Researcher: The target is a phospholipase/carboxylesterase from Veillonellaceae: MIEEKALYIDSIPCLVVVPTEDVRGVVIFYHGWSSCKELQSLRARIMASYGYAVIVPDALNHGQRGLIDYDDKQAYPLFWQAVLQSTQEAGALIAYGEAHWPEQKIFVAGHSMGGITALGVVAAQEKVCGAAALNGSGWWNESDRRFRAAWKIDRTSEWQTLLPHIDAADPYNRVEVLSNKSVLLLNGGADDVVDKAAQALYACKLKTAGADVQSVIYDGLGHFVTTNMMGDVVQWLNERIAATGR

The starting nanobody is: EVQLLESGGGEVQPGGSLRLSCAASGFFPFLSVFSWYRQAPGKQREWVSIIYPSGSAEYAESVKGRFTISRDNAKNTLYLQMSSLRAEDTAVYYCARVNHEWSEGDESFVEYWGQGTLVTVKP

Co-folded model of the target and the binder:
């Protein structure tokens, strides 16, 4: 029915979850801060049960790439380093998907840090057809500003080193490349970790640029992923596979 | 480092009430997803309830309507209010910090365990 295996794709530790029948599409799924590829197994299996081959990489400083103290506020610059590294590494994962399922569309998705990453990848990678971000943001600079304000984390000299790279990759600054792509933005209405307001501003900019954008706010839901949210991701994917017509 | 210290366990009559506390320290606030688990004598440990930073909560079916999880962010303290207690609620109750991507009571998501506090519901 579904096969799950751990392997390295161009030195990136990955979990690959594949239906044993026909593959309808490919999803690269990015995990959140303090998480790892193994903790995404249920989410990947949900998508695989509907015919999607799912690739789940470990982010820099997560899983098999070394562990850090995720509870240390001084580690926060490593959050953006992980996001930027994953965005740069996406090409290797896309190449793997193309080699194994050459006729299939490639989507990206993720939760929290992974949702932030997915929105960077879709903006950076021409071959990615769309992105589904769960409790993420497509305005990286503004989301960082809001997060730091809410949790009293100052921007330091390390931030200034990262800023040019963040601005260059920020999906908010690249919406024109998304006009022929599809974007799904799923946010908990009670999420106090990733500010949904920055995501709403990104959604507005995407709509103005003519992108296929769908936004869903789950009233009362905090910063987590439900089975229902994963069902909405699958339905959205199914609609975008079906919409491959002329 | 993250530390979890439970208190409030004890003996109670059937139908009675008890409130458990868990003092938590050493954590980054957005990683503060907490859960209660319990282990009855001779049984596997089972999930009881979870609370997210937002105050959103979920419960195991066996305790819905009888148990309420809550948190006081100013005191970094987690609570489990237990009411309508039954003999089958007798267990050691554990506070846990879980990964924010927690799913459906799976212990593989538990990052830190407390030492546990015993609740005994007398026959």
């Amino acid at each position: 029915m579904i096969e799950e295996k751990a392997l390295y794709i161009d030195s990136i530790p990955c979990l690959v979850v594949v239906p044993t029948e026909d593959v309808r599409g490919v999803v690269i799924f990015y995990h959140g801060w303090s998480s790892c590829k193994e903790l995404q197994s249920l989410r990947a299996r949900i998508m695989a049960s509907y015919g999607y081959a799912v690739i789940v990489p470990d982010a820099l400083n997560h899983g098999q790439r070394g562990l850090i103290d995720y509870d240390d506020k001084q580690a926060y610059p490593l959050f953006w380093q992980a996001v930027l590294q994953s965005t740069q590494e996406a090409g290797a994962l896309i190449a793997y998907g193309e080699a194994h399922w050459p006729e299939q569309k490639i989507f990206v998705a993720g939760h929290s840090m992974g949702g932030i990453t997915a929105l960077g990848v879709v903006a950076a990678q021409e071959k990615v057809c769309g992105a589904a971000a769960l409790n993420g943001s497509g305005w990286w600079n503004e989301s960082d500003r809001r997060f730091r304000a809410a949790w009293k984390i100052d921007r330091t000299s390390e931030w200034q080193t990262l800023l040019p790279h963040i601005d260059a990759a920020d999906p908010y600054n690249r919406v024109e490349v998304l006009s022929n792509k599809s974007v799904l933005l799923l946010n908990g209405g009670a999420d106090d970790v990733v500010d949904k307001a920055a995501q709403a501003l990104y959604a507005c900019k995407l709509k103005t640029a003519g992108a296929d954008v769908q936004s869903v706010i789950y009233d009362g839901l905090g910063h987590f992923v439900t089975t229902n949210m994963m069902g909405d991701v699958v339905q959205w994917l199914n609609e975008r596979i079906a919409a491959t017509g002329r | 480092e993250v530390q979890l210290l439970e208190s409030g366990g004890g003996e109670v009559q059937p139908g009675g009430s008890l409130r458990l506390s868990c003092a938590a320290s050493g954590f980054f606030p957005f990683l503060s997803v907490f859960s209660w688990y319990r282990q009855a004598p001779g049984k596997q440990r089972e999930w009881v309830s979870i609370i997210y930073p937002s105050g959103s909560a979920e419960y195991a079916e066996s305790v819905k309507g009888r148990f309420t999880i809550s948190r006081d962010n100013a005191k970094n303290t987690l609570y489990l209010q237990m009411s309508s207690l039954r003999a089958e609620d007798t267990a050691v109750y554990y506070c846990a910090r879980v990964n924010h991507e927690w799913s459906e009571g799976d212990e593989s998501f538990v990052e830190y365990w407390g030492q546990g506090t015993l609740v005994t519901v007398k026959p």

How does it sit?

Modeller: All structures and mutation effects here are computed rather than measured. Numbering is sequential along each chain, with no antibody scheme.

In CDR3, E101 forms a salt bridge with target R43 amid several hydrogen bonds, and R97 pairs with target D71. CDR1 rests against target Y70, D71, F147 and W151. In CDR2, Y52 lies against target F224.

Researcher: Is binding diminished in the P29→M/H100→A variant?

Modeller: Yes, it is predicted to be diminished. In the start, our reference, P29 rests on target W151 and H100 hydrogen-bonds to the backbone of target W33. Alanine cannot make that bond, and methionine lacks proline's rigidity. Either could matter, but the variant cannot be placed reliably.

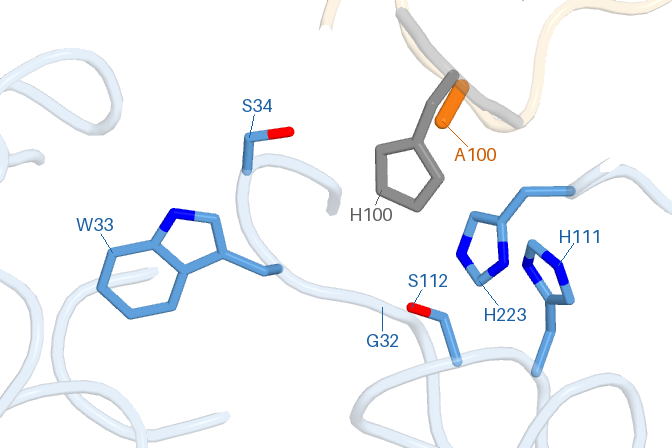
H100→A overlaid on the earlier pose near target W33 and H223, with the old side chain gray, the new one orange and target residues blue. Dashes in these pictures mark polar contacts in a single prediction; a bond that most other predictions lack is treated as absent in the text.

Researcher: Should E58→A/E111→N be considered a gain-of-binding variant?

Modeller: No, it loses predicted binding. E58 in CDR2 only grazes target F224, as E111 in CDR3 does target S34. The variant's placement is uncertain, and such faint contacts don't explain the loss.

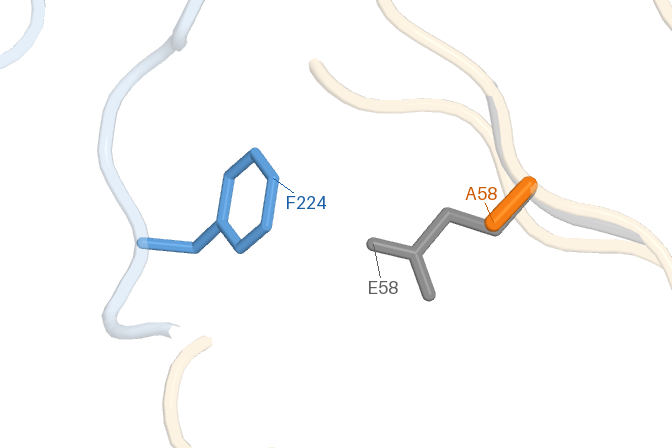
E58→A overlaid on the earlier pose beside target F224.

Researcher: Does H100→P reduce binding?

Modeller: Yes, the prediction is that it does. Proline cannot supply histidine's hydrogen bond to target W33, and it constrains the backbone, which might distort CDR3. Without a dependable pose, that remains an inference.

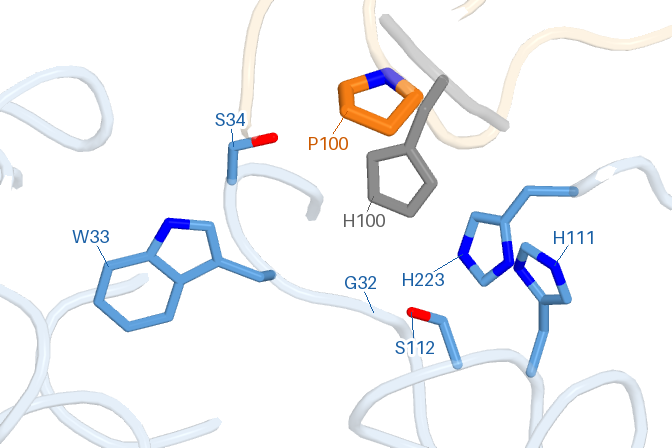
H100→P near target W33, S112 and H223.

Researcher: Is binding gained or reduced with S56→T/F109→L?

Modeller: Reduced, as modelled. In the reference, S56 in CDR2 hydrogen-bonds to the backbone of target G220, and F109 in CDR3 leans on target L39. Threonine adds a branch and leucine removes a ring, but no clear pose emerges to show which matters.

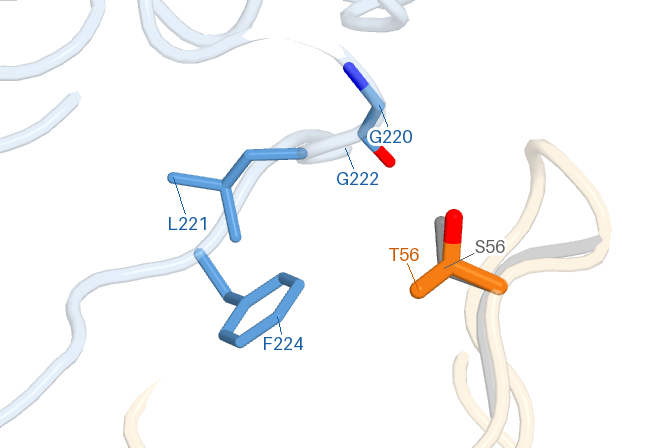
S56→T overlaid on the earlier pose near target G220 and F224.

Researcher: Is binding diminished in the E101→G/F109→T variant?

Modeller: Yes, predicted binding is diminished. Glycine removes the side chain that pairs with target R43 and hydrogen-bonds to target G32, S35, Q40 and H111. Threonine removes the ring lying on target L39. Both are plausible costs, though the new pose is unresolved.

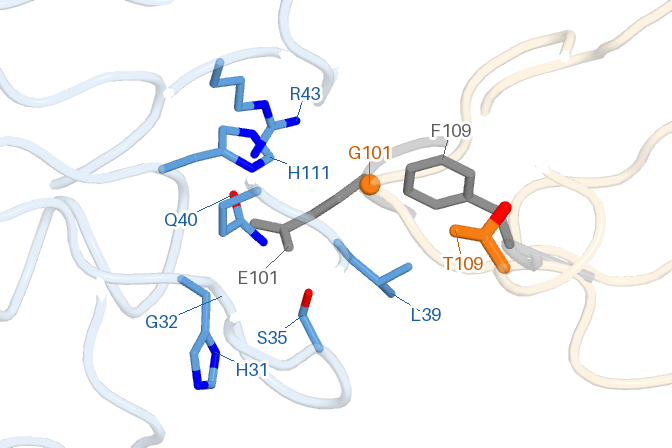
E101→G/F109→T overlaid on the earlier pose near target S35, L39, Q40 and R43.

Researcher: Should S54→R be considered a gain-of-binding variant?

Modeller: Yes, it gains predicted binding. This CDR2 serine only skims target A190, D192 and G222. Arginine reaches target A150 and W151 and hydrogen-bonds to the A150 backbone, while the binder backbone at 54 and 56 bonds to target D192. Arginine's length and polar tip probably help it span the gap to the helix carrying target A150. This becomes the reference.

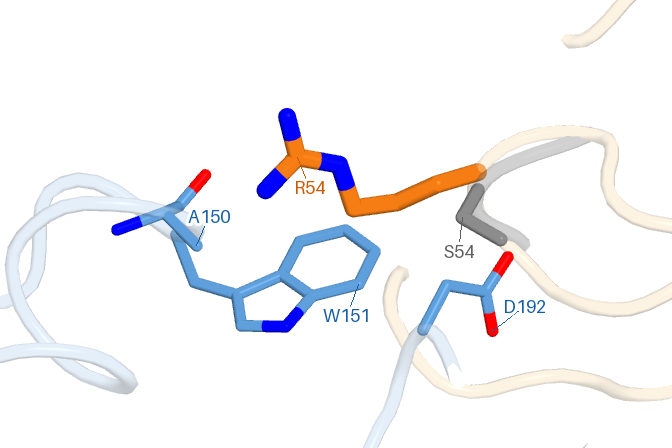
S54→R near target A150, W151 and D192, with the old binder overlaid on the new pose.

Researcher: Does E58→F/H100→R reduce binding?

Modeller: No, it greatly increases predicted binding. E58 meets only target F224, whereas phenylalanine also covers target A190, L221 and G222, a largely nonpolar patch. R100 gives up histidine's contacts with target S112 and H223, but hydrogen-bonds to target S34 and the Y70 backbone and forms a salt bridge with target D71. Both look like better chemical matches, and their shares cannot be separated. Both enter the reference.

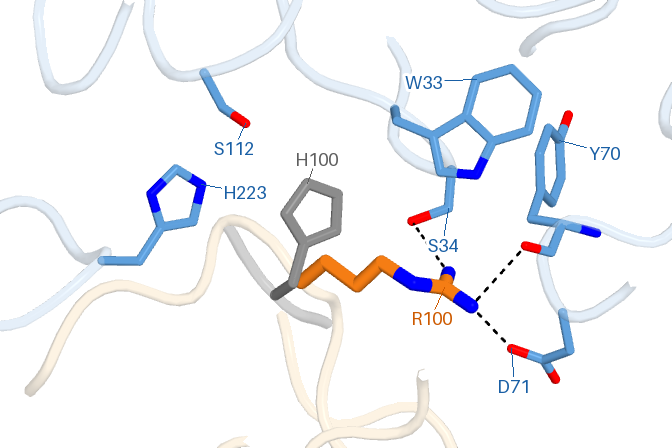
H100→R among target W33, S34, Y70 and D71.

Researcher: Is binding gained or reduced with F58→N/S108→Q?

Modeller: Sharply reduced, in the prediction. Asparagine hydrogen-bonds to the backbone of target G220 and G222 but covers less of the patch. Binder position 108 stays marginal, near target L39. Losing the ring is the likelier cause, although binder R100 also loses contacts with target S34 and Y70.

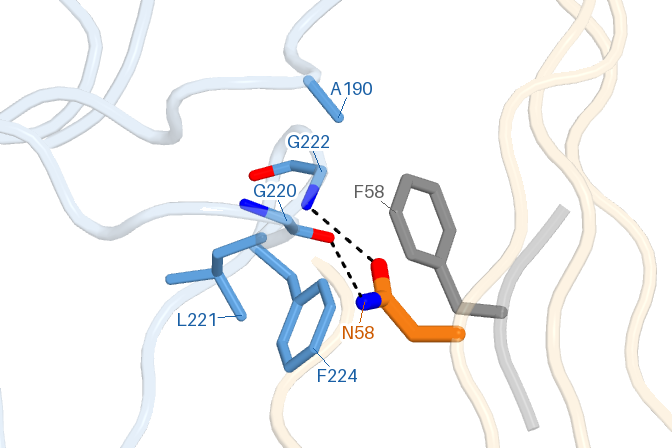
F58→N beside target G220, L221, G222 and F224.

Researcher: Is binding diminished in the P29→K/E101→N variant?

Modeller: No, it is computed to be about the same. Lysine lies against target D71, as proline does in the reference. N101 loses the salt bridge to target R43 but stays in the pocket, hydrogen-bonding to target H111 and the W33 backbone. A neutral polar group may therefore serve here. The reference stays.

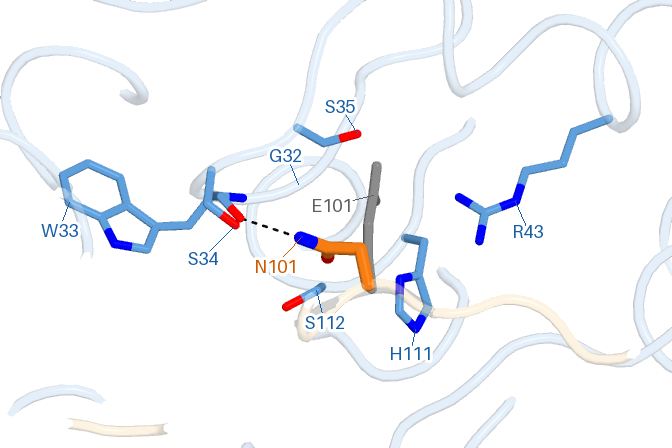
E101→N among target W33, S35, R43 and H111.

Researcher: Should S56→R/S103→G be considered a gain-of-binding variant?

Modeller: No, it loses a great deal of predicted binding. R56 still touches target D192 but loses serine's hydrogen bonds to it, despite the attractive charge. In CDR3, glycine loses S103's bonds to target R43 and the V225 backbone. Small hydroxyl side chains seem to fit these sites, though either mutation could dominate.

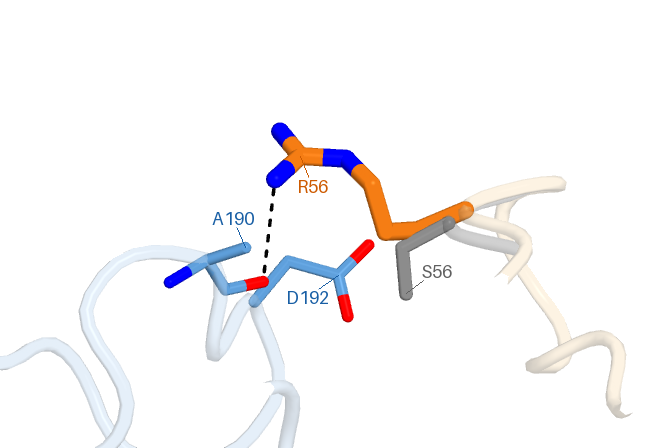
S56→R beside target A190 and D192.

Researcher: Does F58→Y/E101→D reduce binding?

Modeller: No, predicted binding roughly holds. Tyrosine keeps a ring on target G222 and F224, trading some packing for a hydrogen bond to the backbone of target A190. Aspartate, though shorter, keeps the salt bridge to target R43. Neither is carried forward from this round.

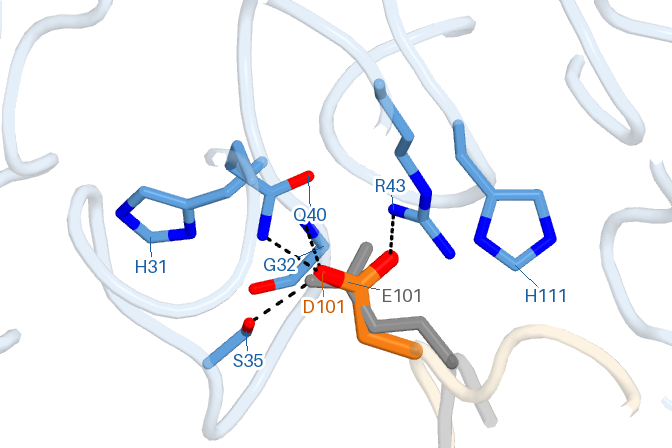
E101→D among target S35, Q40, R43 and H111.

Researcher: Is binding gained or reduced with E101→D/E104→L?

Modeller: Gained, as modelled. D101 keeps the polar network around target R43. E104 in CDR3 hardly reaches target V225, whereas leucine settles against target F224 and T226 and makes a backbone-to-backbone bond with V225. Since aspartate gives no gain alongside Y58, leucine may be the contributor, but no variant isolates it. Both join the reference.

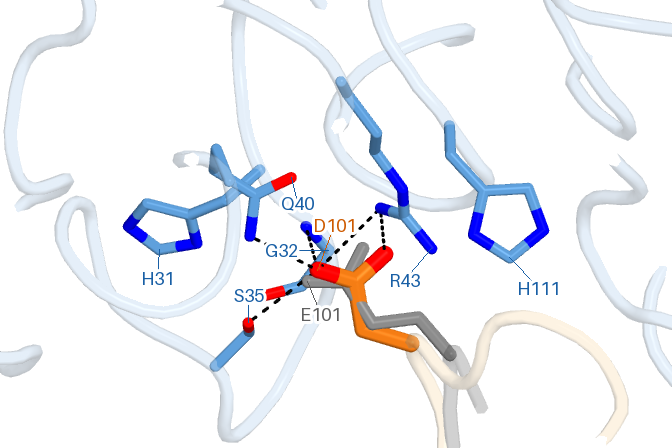
E101→D near target G32, S35, Q40 and R43.

Researcher: Is binding diminished in the Y52→N variant?

Modeller: Yes, it is expected to be diminished. Tyrosine lies against target V193, H223 and F224 and hydrogen-bonds to the H223 backbone. Asparagine makes only glancing contacts, apparently too short to fill that space.

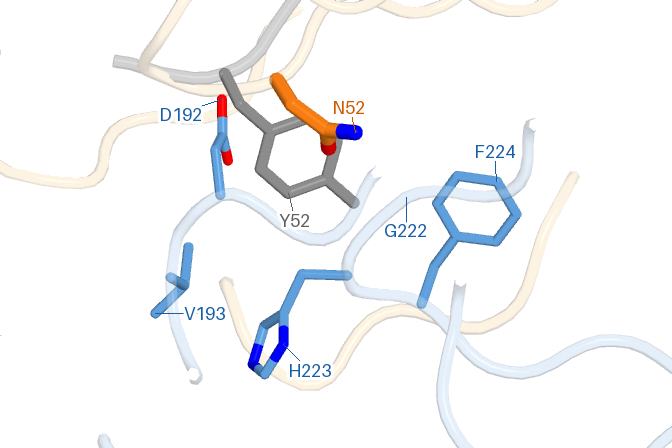
Y52→N near target V193, H223 and F224.

Researcher: Should D101→N/W102→Y be considered a gain-of-binding variant?

Modeller: No, it loses predicted binding. N101 keeps the hydrogen bonds but not the salt bridge to target R43. Y102 keeps the backbone bond to target V225 but loses tryptophan's contact with target F224. Asparagine's earlier tolerance at 101 points toward the smaller ring, without proving it.

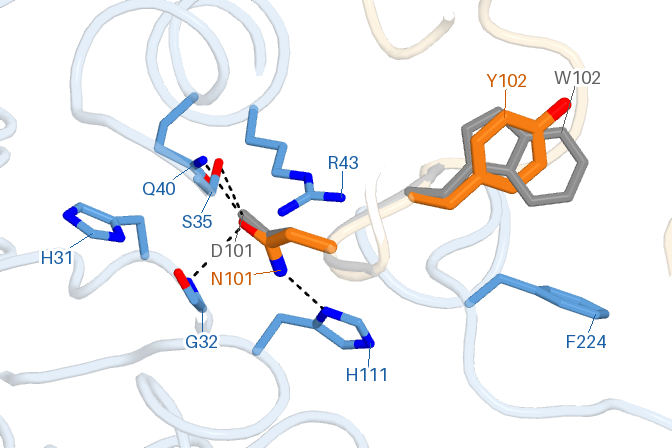
D101→N/W102→Y near target S35, R43, H111 and F224.

Researcher: Does S32→K/F58→V reduce binding?

Modeller: Yes, predicted binding falls steeply. Valine retains only target F224 from phenylalanine's patch. In CDR1, lysine turns a faint contact with target D71 into a salt bridge, but binder R97 loses its own, suggesting competition. Either mutation could contribute.

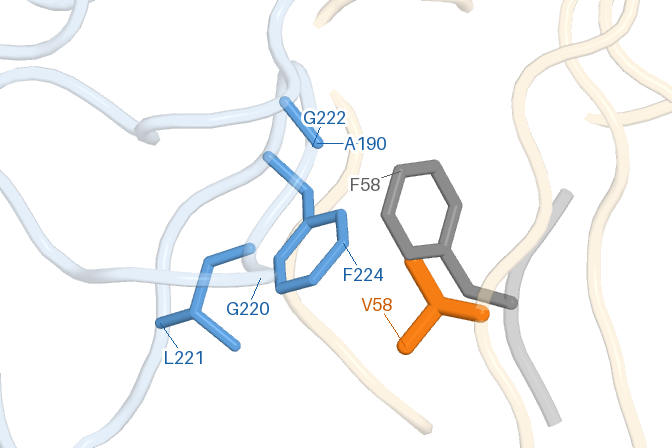
F58→V beside target A190, L221, G222 and F224.

Researcher: Which design ranks highest overall?

Modeller: The one carrying S54→R/E58→F/H100→R/E101→D/E104→L, predicted to bind far better than the start, with a confidently modelled interface: EVQLLESGGGEVQPGGSLRLSCAASGFFPFLSVFSWYRQAPGKQREWVSIIYPRGSAFYAESVKGRFTISRDNAKNTLYLQMSSLRAEDTAVYYCARVNRDWSLGDESFVEYWGQGTLVTVKP

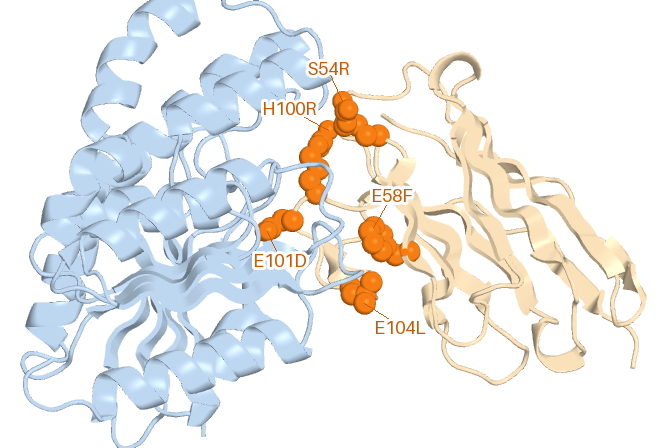
The whole final complex, target pale blue and binder pale orange, with side chains that differ from the start as orange spheres.

Researcher: What does this target want from a binder?

Modeller: The predictions favor aromatic rings at binder 52 and 58, with W102 and L104, around target F224. They favor a long arginine at 54 reaching target A150 and W151, and arginines at 97 and 100 paired with target D71. At 101, beside target R43, either acid fits and asparagine can be tolerated. Serines at 56 and 103 supply hydrogen bonds to target D192 and R43.

The predictions disfavor asparagine at 52 and proline at 100. With less certainty, since these mutations come in pairs, they also argue against shrinking 58, 100, 102 or 109, enlarging 56, or putting glycine at 101 or 103.